Editing a minibinder against a SnoaL-like protein from Psilocybe

The target was a SnoaL-like domain-containing protein from Psilocybe, possibly a single domain of it: MSTSEITRQVAQEWFGYVQNHHYEKLDALATPTANWWVGGSKDKIPVAGDMPYPQRRQSTQQLNEGADKSSTELVGLTVDGSVAVLEVHRTLDGPGEKHYDTYAIVKLILNEEGKIQEVREYLDFFALFKYLGVPGF

The starting design was a minibinder of 73 residues: MPYLLVLMDKKKPGKHSVLENAEDDPKLKKAVEEIDMEEAKEVSGNLELAQKFAERVEKFLKEKGLDYDVIIL

A model of the two together, with the target as the first chain:
Amino acid sequence: MSTSEITRQVAQEWFGYVQNHHYEKLDALATPTANWWVGGSKDKIPVAGDMPYPQRRQSTQQLNEGADKSSTELVGLTVDGSVAVLEVHRTLDGPGEKHYDTYAIVKLILNEEGKIQEVREYLDFFALFKYLGVPGF
Amino acid sequence: MPYLLVLMDKKKPGKHSVLENAEDDPKLKKAVEEIDMEEAKEVSGNLELAQKFAERVEKFLKEKGLDYDVIIL
């Protein structure tokens, strides 16, 4: 199996676990030292920056399980070598008829053993902060 | 930059507030006013310290009869 074929399979597994709320299986796809970075101006935007993959996974899980409804759909998947780029459509329905409906890019970088070593996520902070009730949004 | 702390009610899925703006529940809002927000800023640059702070906030809220998870974003 080529590196790209392995990478595509891992990316599809990763997405399937996210979509189907099998968050407990996500940590097994990554190395113990994997990092999950969220793009943004670290000094100015909370959430932006590095966090250990298990902690970011836990936080993502809690946010989705805490919503009245959550949905994630795969818009596109591009693979080259050990890198997968997913475009996803996320919706969350929360308290007070709060609604989150926007897109994110998730980049997965695998090591030579086919394990996720880095996640680089780009998301819509305006939508997220408005959904969460952050003052000023 | 500080982590964002989100308070999520364990008994009412879909109910959450950020620590800085707990307006949805008067009991939660009153309890949050007792939390040291300057400490929240001080721990935000270190995940381990933020996790310990989040655990203390969870315990404090539980002592007030509020069963919440504190999510670190």

The site included a helical stretch of the target bearing Gln55, Ser59, Gln62, Leu63 and Gly66, and a segment near its C-terminus running from Phe129 to Pro135. A target loop supplied Lys42 and Val47, and its strands supplied Met51, Pro52, Asp68, Pro95 and Lys98. The binder met these mainly with its three strands, nearby loops and third helix.

All structures and binding changes described here were computed predictions, not observations. Each set of edits was made on the binder and compared with the working design, the best up to that point.

The predicted effect of Lys15→Phe + Gln51→Glu on affinity was detrimental. Binder Lys15, in a loop, had only grazed target Gly66 and Pro95, while binder Gln51, in the third helix, had hydrogen-bonded to target Gln55. The variant could not be placed reliably on the target, leaving the role of each edit unclear, and both were dropped.

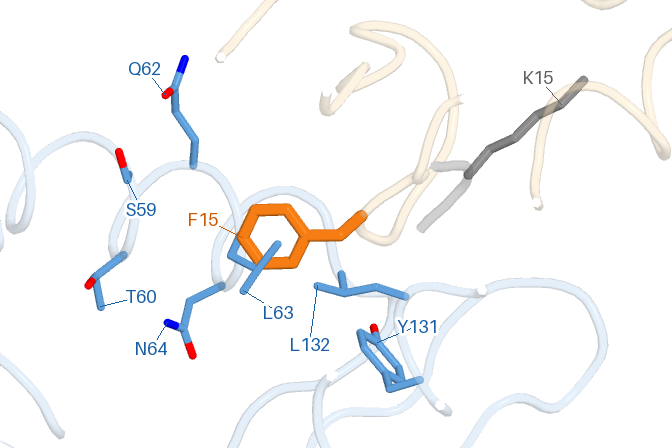
Lys15→Phe, laid onto the earlier pose near target Gln62, Leu63 and Tyr131, with the old side chain gray, the new one orange and target residues blue. Only one of the repeated predictions is pictured each time, with dashes for its possible hydrogen bonds; the discussion ignores those that don't recur across predictions.

Relative to the working design, Met1→Gly + Asp69→Asn was predicted to bind better. The binder's N-terminal Met1 had rested against target Lys42, Asp43 and Ile45, whereas Gly1 made backbone-to-backbone hydrogen bonds with target Lys42 and Ala48. Binder position 69, in the third strand, skimmed target Gln62 before and after. Losing the methionine may have let the main chain approach more closely, though neither edit was tested alone. Both were kept.

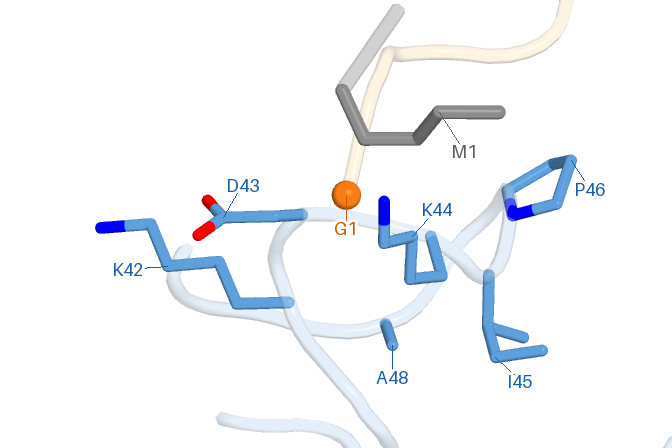
Met1→Gly beside target Lys42, Asp43, Ile45 and Ala48.

The Met8→Gln variant was modelled as binding more tightly than the working design. In the binder's first strand, Met8 had lain against target Gln62, Leu63 and Gly66; Gln8 instead hydrogen-bonded to the backbone of Gln62. An amide of similar length plausibly suited this exposed piece of main chain, even though binder Tyr3 and His16 lost hydrogen bonds. The edit was carried forward.

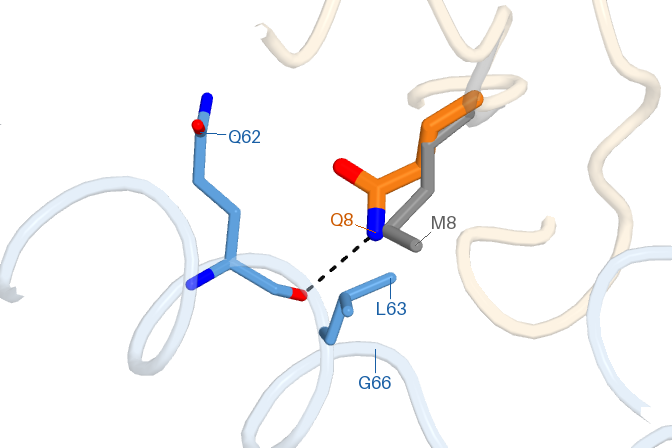
Met8→Gln with target Gln62, Leu63 and Gly66.

For Leu4→Met + Val18→Asp, the expected effect on affinity was unfavorable. In the first strand, Met4 kept the leucine's contact with target Pro46 but exchanged Val47 for Phe129. In the second, Val18 had covered target Leu132, Gly133 and Val134, while Asp18 merely brushed Pro135. A carboxylate was probably ill suited to that nonpolar patch, although Met4 may have shared the blame. Neither edit was retained.

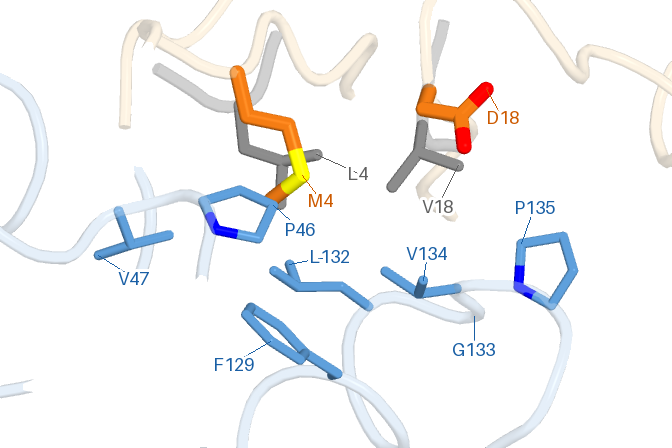
Leu4→Met + Val18→Asp among target Pro46, Val47, Phe129 and Leu132 through Pro135.

Compared with the working design, Gln51→Glu + Leu73→Asp was predicted to bind far worse. Binder Gln51 had hydrogen-bonded to target Gln55, and Leu73, ending the third strand, had nestled among target Val47, Leu63 and Leu132. No dependable complex emerged. Burying a charge among hydrophobic side chains would be costly, which made Asp73 a suspect, and the pair was discarded.

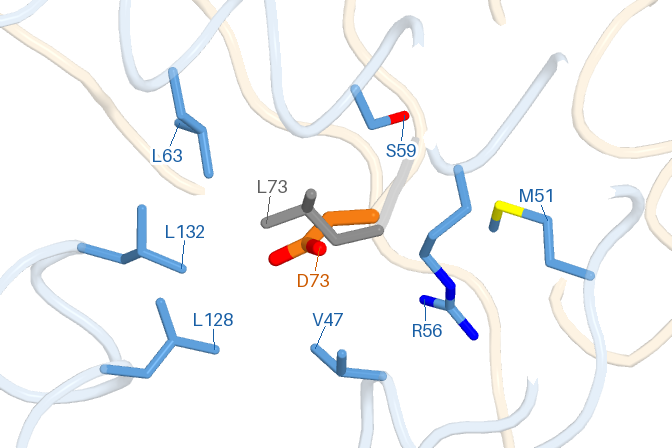
Leu73→Asp, superposed on the earlier pose near target Val47, Leu63 and Leu132.

Between the Val18→Pro variant and the working design, the variant was the tighter predicted binder. Pro18 gave up the valine's contact with target Leu132 but stayed against Gly133 and Val134. Elsewhere, binder Lys15 settled against target Pro95, and binder His16 regained a backbone hydrogen bond with target Lys98. The ring may have steadied the second strand while keeping this position nonpolar. Pro18 joined the working design.

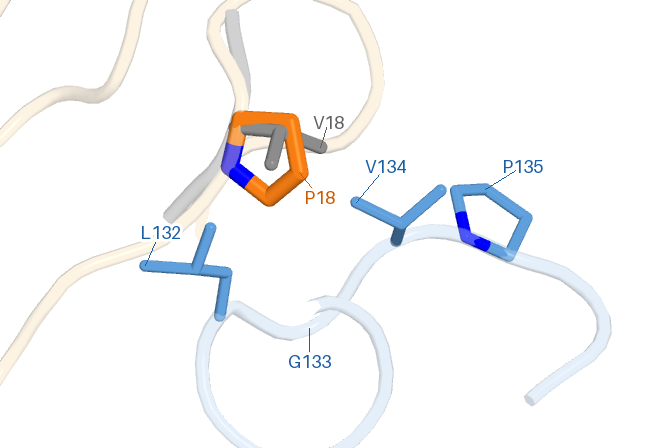
Val18→Pro next to target Leu132, Gly133 and Val134.

The computed effect of Leu4→Lys on affinity was strongly detrimental. Binder Leu4 had leaned on target Val47, and with lysine there the model found no convincing arrangement of the complex. This single edit suggested that the hydrophobic surroundings could not accommodate a charged group. Leucine stayed.

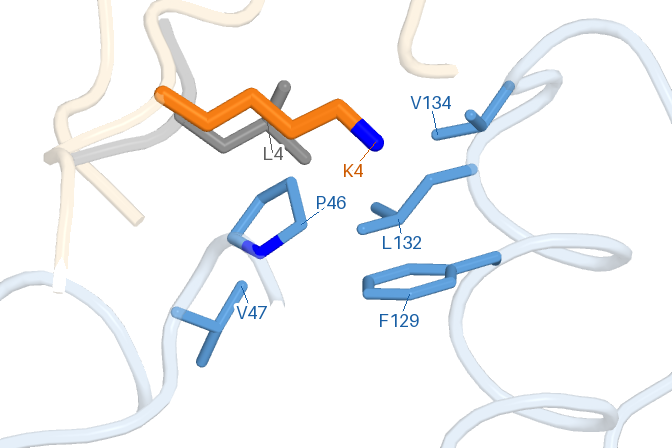
Leu4→Lys, overlaid on the earlier pose near target Val47, Phe129 and Val134.

Relative to the working design, Pro2→Lys + His16→Val was expected to bind far better. Lys2, in the N-terminal loop, preserved a backbone-to-backbone hydrogen bond with target Val47 but lost the proline's contact with target Asp43. In the second strand, His16 had hydrogen-bonded to target Lys98 and touched Tyr131 and Leu132; Val16 touched only Leu132. The thinner set of contacts did not explain the gain. Valine's preference for strands may have helped, but the edits were not separated, and both were adopted.

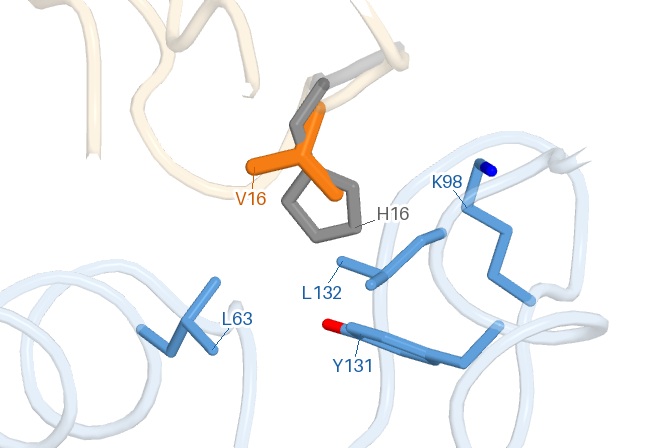
His16→Val with target Lys98, Tyr131 and Leu132.

The Ile71→Val + Ile72→Phe variant came out much weaker than the working design in the prediction. In the binder's third strand, Ile71 had fitted against target Ser59, Gln62 and Leu63, and the backbone of Ile72 had hydrogen-bonded to Ser59. The variant's placement was uncertain. Shortening one side chain or enlarging the other could have unseated the strand, and both isoleucines were left in place.

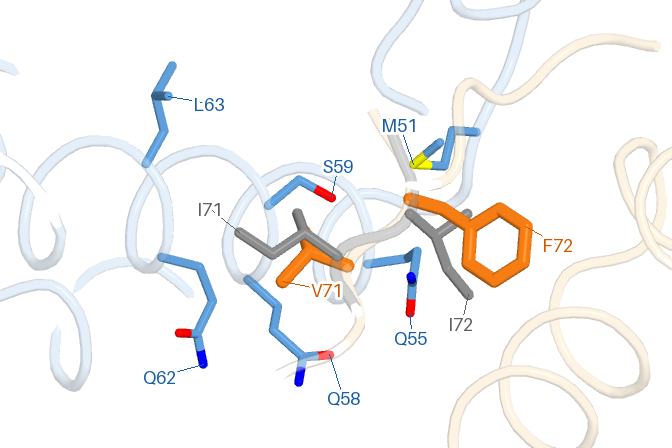
Ile71→Val + Ile72→Phe near target Ser59, Gln62 and Leu63.

The modelled effect of Pro13→Ala on affinity was harmful. Pro13, in the loop between the binder's first two strands, had sat against target Gly66, whereas Ala13 touched target Asp68. Binder Val16 gained contact with target Tyr131, but the more flexible loop may have held its shape less well. Proline was retained.

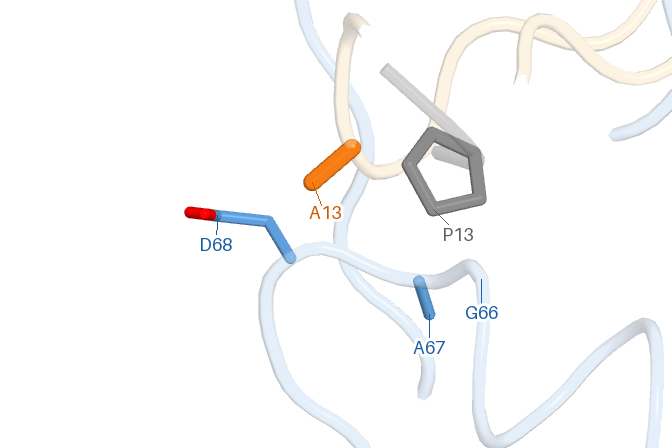
Pro13→Ala beside target Gly66, Ala67 and Asp68.

Against the working design, Gly14→Glu + Ile72→Leu was predicted to bind far worse. Glu14 kept the loop's backbone hydrogen bond with target Gly66 and added contacts with Ala67, Asp68 and Pro95, but brought its negative charge close to that of Asp68. Leu72 still bonded to target Ser59 and also reached Met51. Binder Val16, meanwhile, lost touch with target Leu132. Charge repulsion was a plausible cause, though not an isolated one, and the edits were rejected.

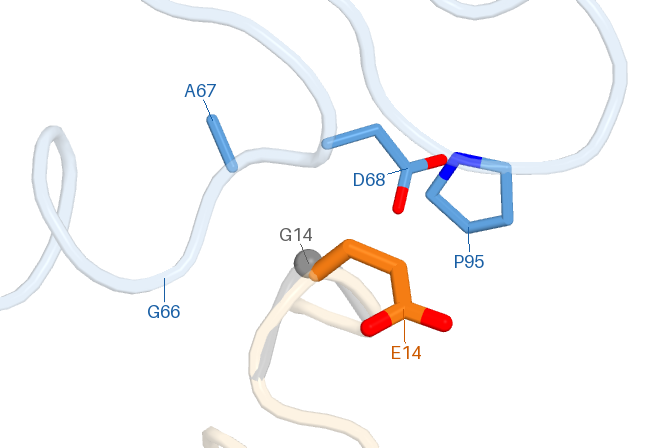
Gly14→Glu with target Gly66, Ala67, Asp68 and Pro95.

Of the Leu47→Gln + Asn69→His variant and the working design, the variant was by far the weaker predicted binder. Leu47, in the binder's third helix, had lain across target Pro52 and Gln55; the polar Gln47 reached only Pro52. His69 remained as marginal to target Gln62 as the asparagine had been. Lost hydrophobic cover may have been responsible, but His69 could not be ruled out. Neither edit was kept.

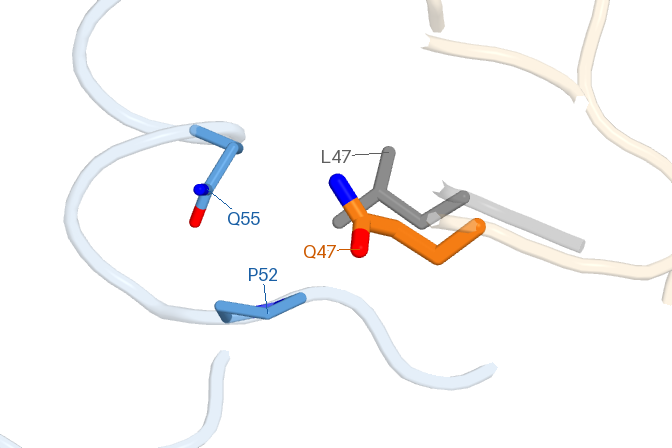
Leu47→Gln beside target Pro52 and Gln55.

The expected effect of Gln8→Arg on affinity was severely detrimental. Binder Arg8 hydrogen-bonded to the backbone of target Gln62 just as glutamine had, so the contacts did not account for the loss. Its greater length or its charge may have been unwelcome there. Gln8 remained.

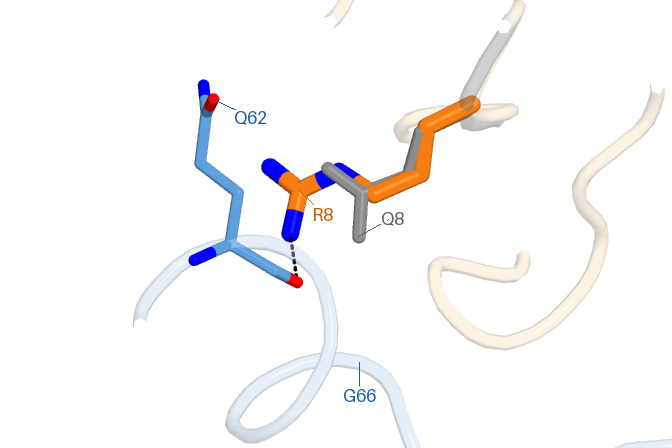
Gln8→Arg with target Gln62 and Gly66.

Relative to the working design, Gln51→Glu alone was computed to bind about the same. The hydrogen bond to target Gln55 faded to a glancing contact, while binder Leu47 picked up target Met51. That bond therefore seemed dispensable, which pointed to Phe15 and Asp73 as the likelier problems in the earlier pairs containing Glu51, although those had different backgrounds. The edit was not adopted.

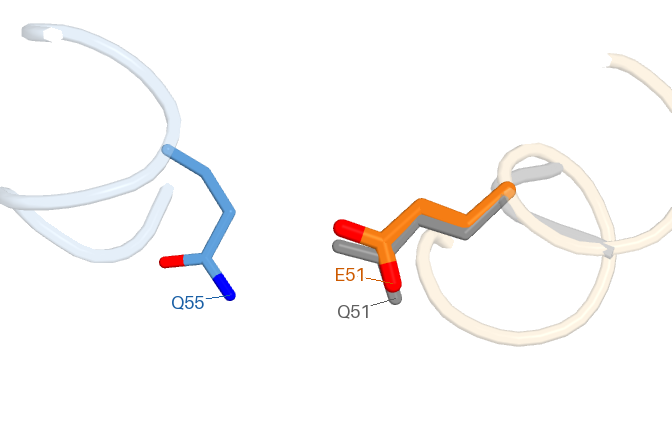
Gln51→Glu facing target Gln55.

The Leu73→Met variant and the working design were roughly equal in predicted affinity. Met73 kept contact with target Leu63 and Leu132 and traded Val47 for Leu128. The pocket apparently accepted either hydrophobic side chain, and the working design kept its leucine.

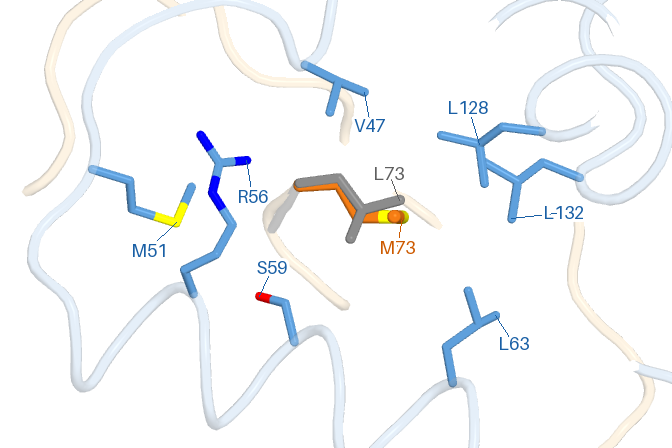
Leu73→Met among target Val47, Leu63, Leu128 and Leu132.

For Val6→Tyr + Ile71→Val, the predicted effect on affinity was very unfavorable. Val6, in the binder's first strand, had abutted target Leu132, and Ile71 had met target Ser59, Gln62 and Leu63. No trustworthy binding geometry was found. Tyrosine may have been too bulky, but Val71 had now appeared in two poorly placed variants and was also suspect. Both edits were dropped.

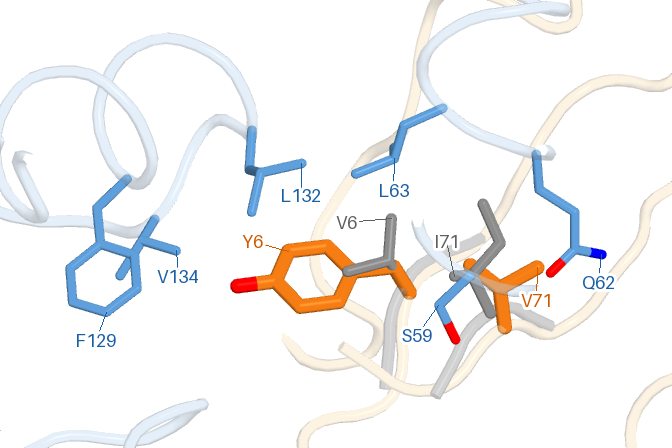
Val6→Tyr + Ile71→Val, laid onto the earlier pose near target Ser59, Gln62, Leu63 and Leu132.

Compared with the working design, Pro13→Ser was expected to bind worse. Ser13 formed a hydrogen bond with target Asp68 in place of the proline's contact with target Gly66, and binder Val16 again reached target Tyr131. The resemblance to the alanine result suggested that the ring's rigidity or its fit against Gly66 mattered more than a new polar bond. Pro13 stayed.

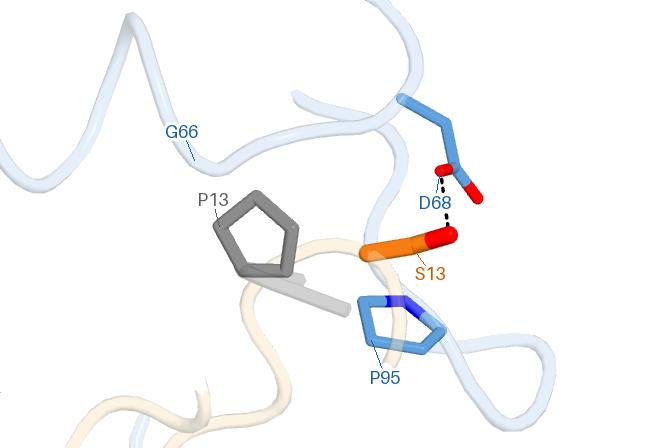
Pro13→Ser near target Gly66, Asp68 and Pro95, with the old binder laid onto the new pose.

The Val16→Ala + Asn69→Asp variant was modelled as binding more weakly than the working design. Ala16 made a backbone hydrogen bond with target Lys98 but no longer reached Leu132, and binder Pro13 slipped off target Gly66. Position 69 still only skirted target Gln62. Alanine may have been too small, although the restored negative charge could also have contributed. The edits were set aside.

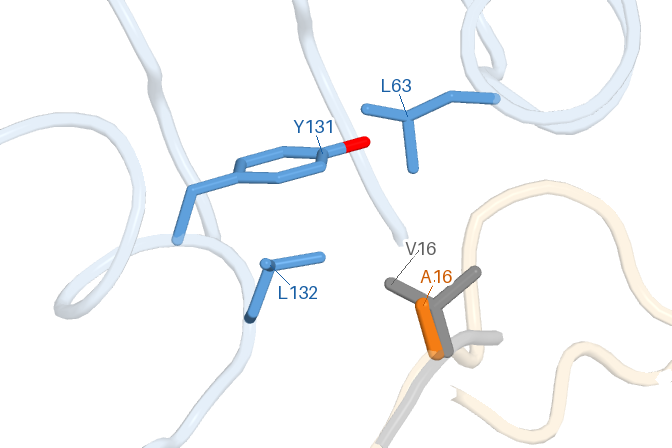
Val16→Ala with target Leu63, Tyr131 and Leu132.

The best design overall carried Met1→Gly + Pro2→Lys + Met8→Gln + His16→Val + Val18→Pro + Asp69→Asn. It was predicted to bind far better than the starting design, with a confidently modelled interface.

Its sequence was: GKYLLVLQDKKKPGKVSPLENAEDDPKLKKAVEEIDMEEAKEVSGNLELAQKFAERVEKFLKEKGLDYNVIIL

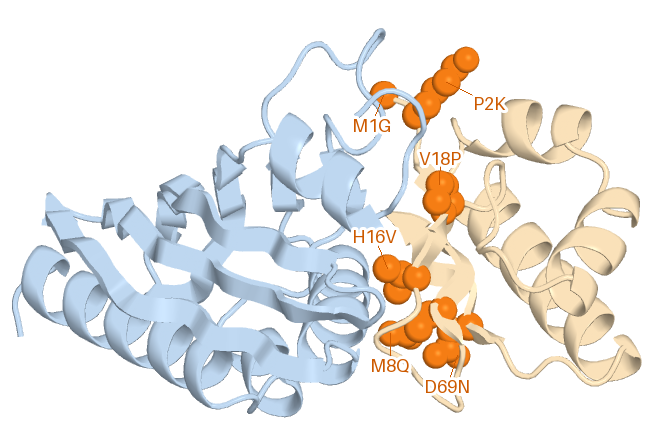
The whole final complex, with the target pale blue, the binder pale orange and the side chains that differ from the start as orange spheres.

The predictions favored a binder that covered target Val47, Leu63 and Leu132 through Val134 with nonpolar side chains of modest size. These were leucine at binder position 4, valine at 6 and 16, proline at 18, isoleucine at 71, and leucine or methionine at 73, with binder Leu47 lying over target Pro52 and Gln55. Support for positions 6, 16, 47 and 71 came only from paired edits.

Around that core, the favored design used its main chain to hydrogen-bond with target Val47, Ser59 and Gly66, from binder positions 2, 72 and 14 respectively. It also had a neutral glutamine at 8 to meet the backbone of target Gln62, and a proline at 13 against target Gly66. Binder position 51 accepted glutamine or glutamate.

The predictions argued most directly against lysine at binder position 4, arginine at 8, and alanine or serine at 13. With less certainty, they disfavored acidic residues at binder positions 18 and 73 or near target Asp68, and new aromatic bulk at binder positions 6, 15 and 72.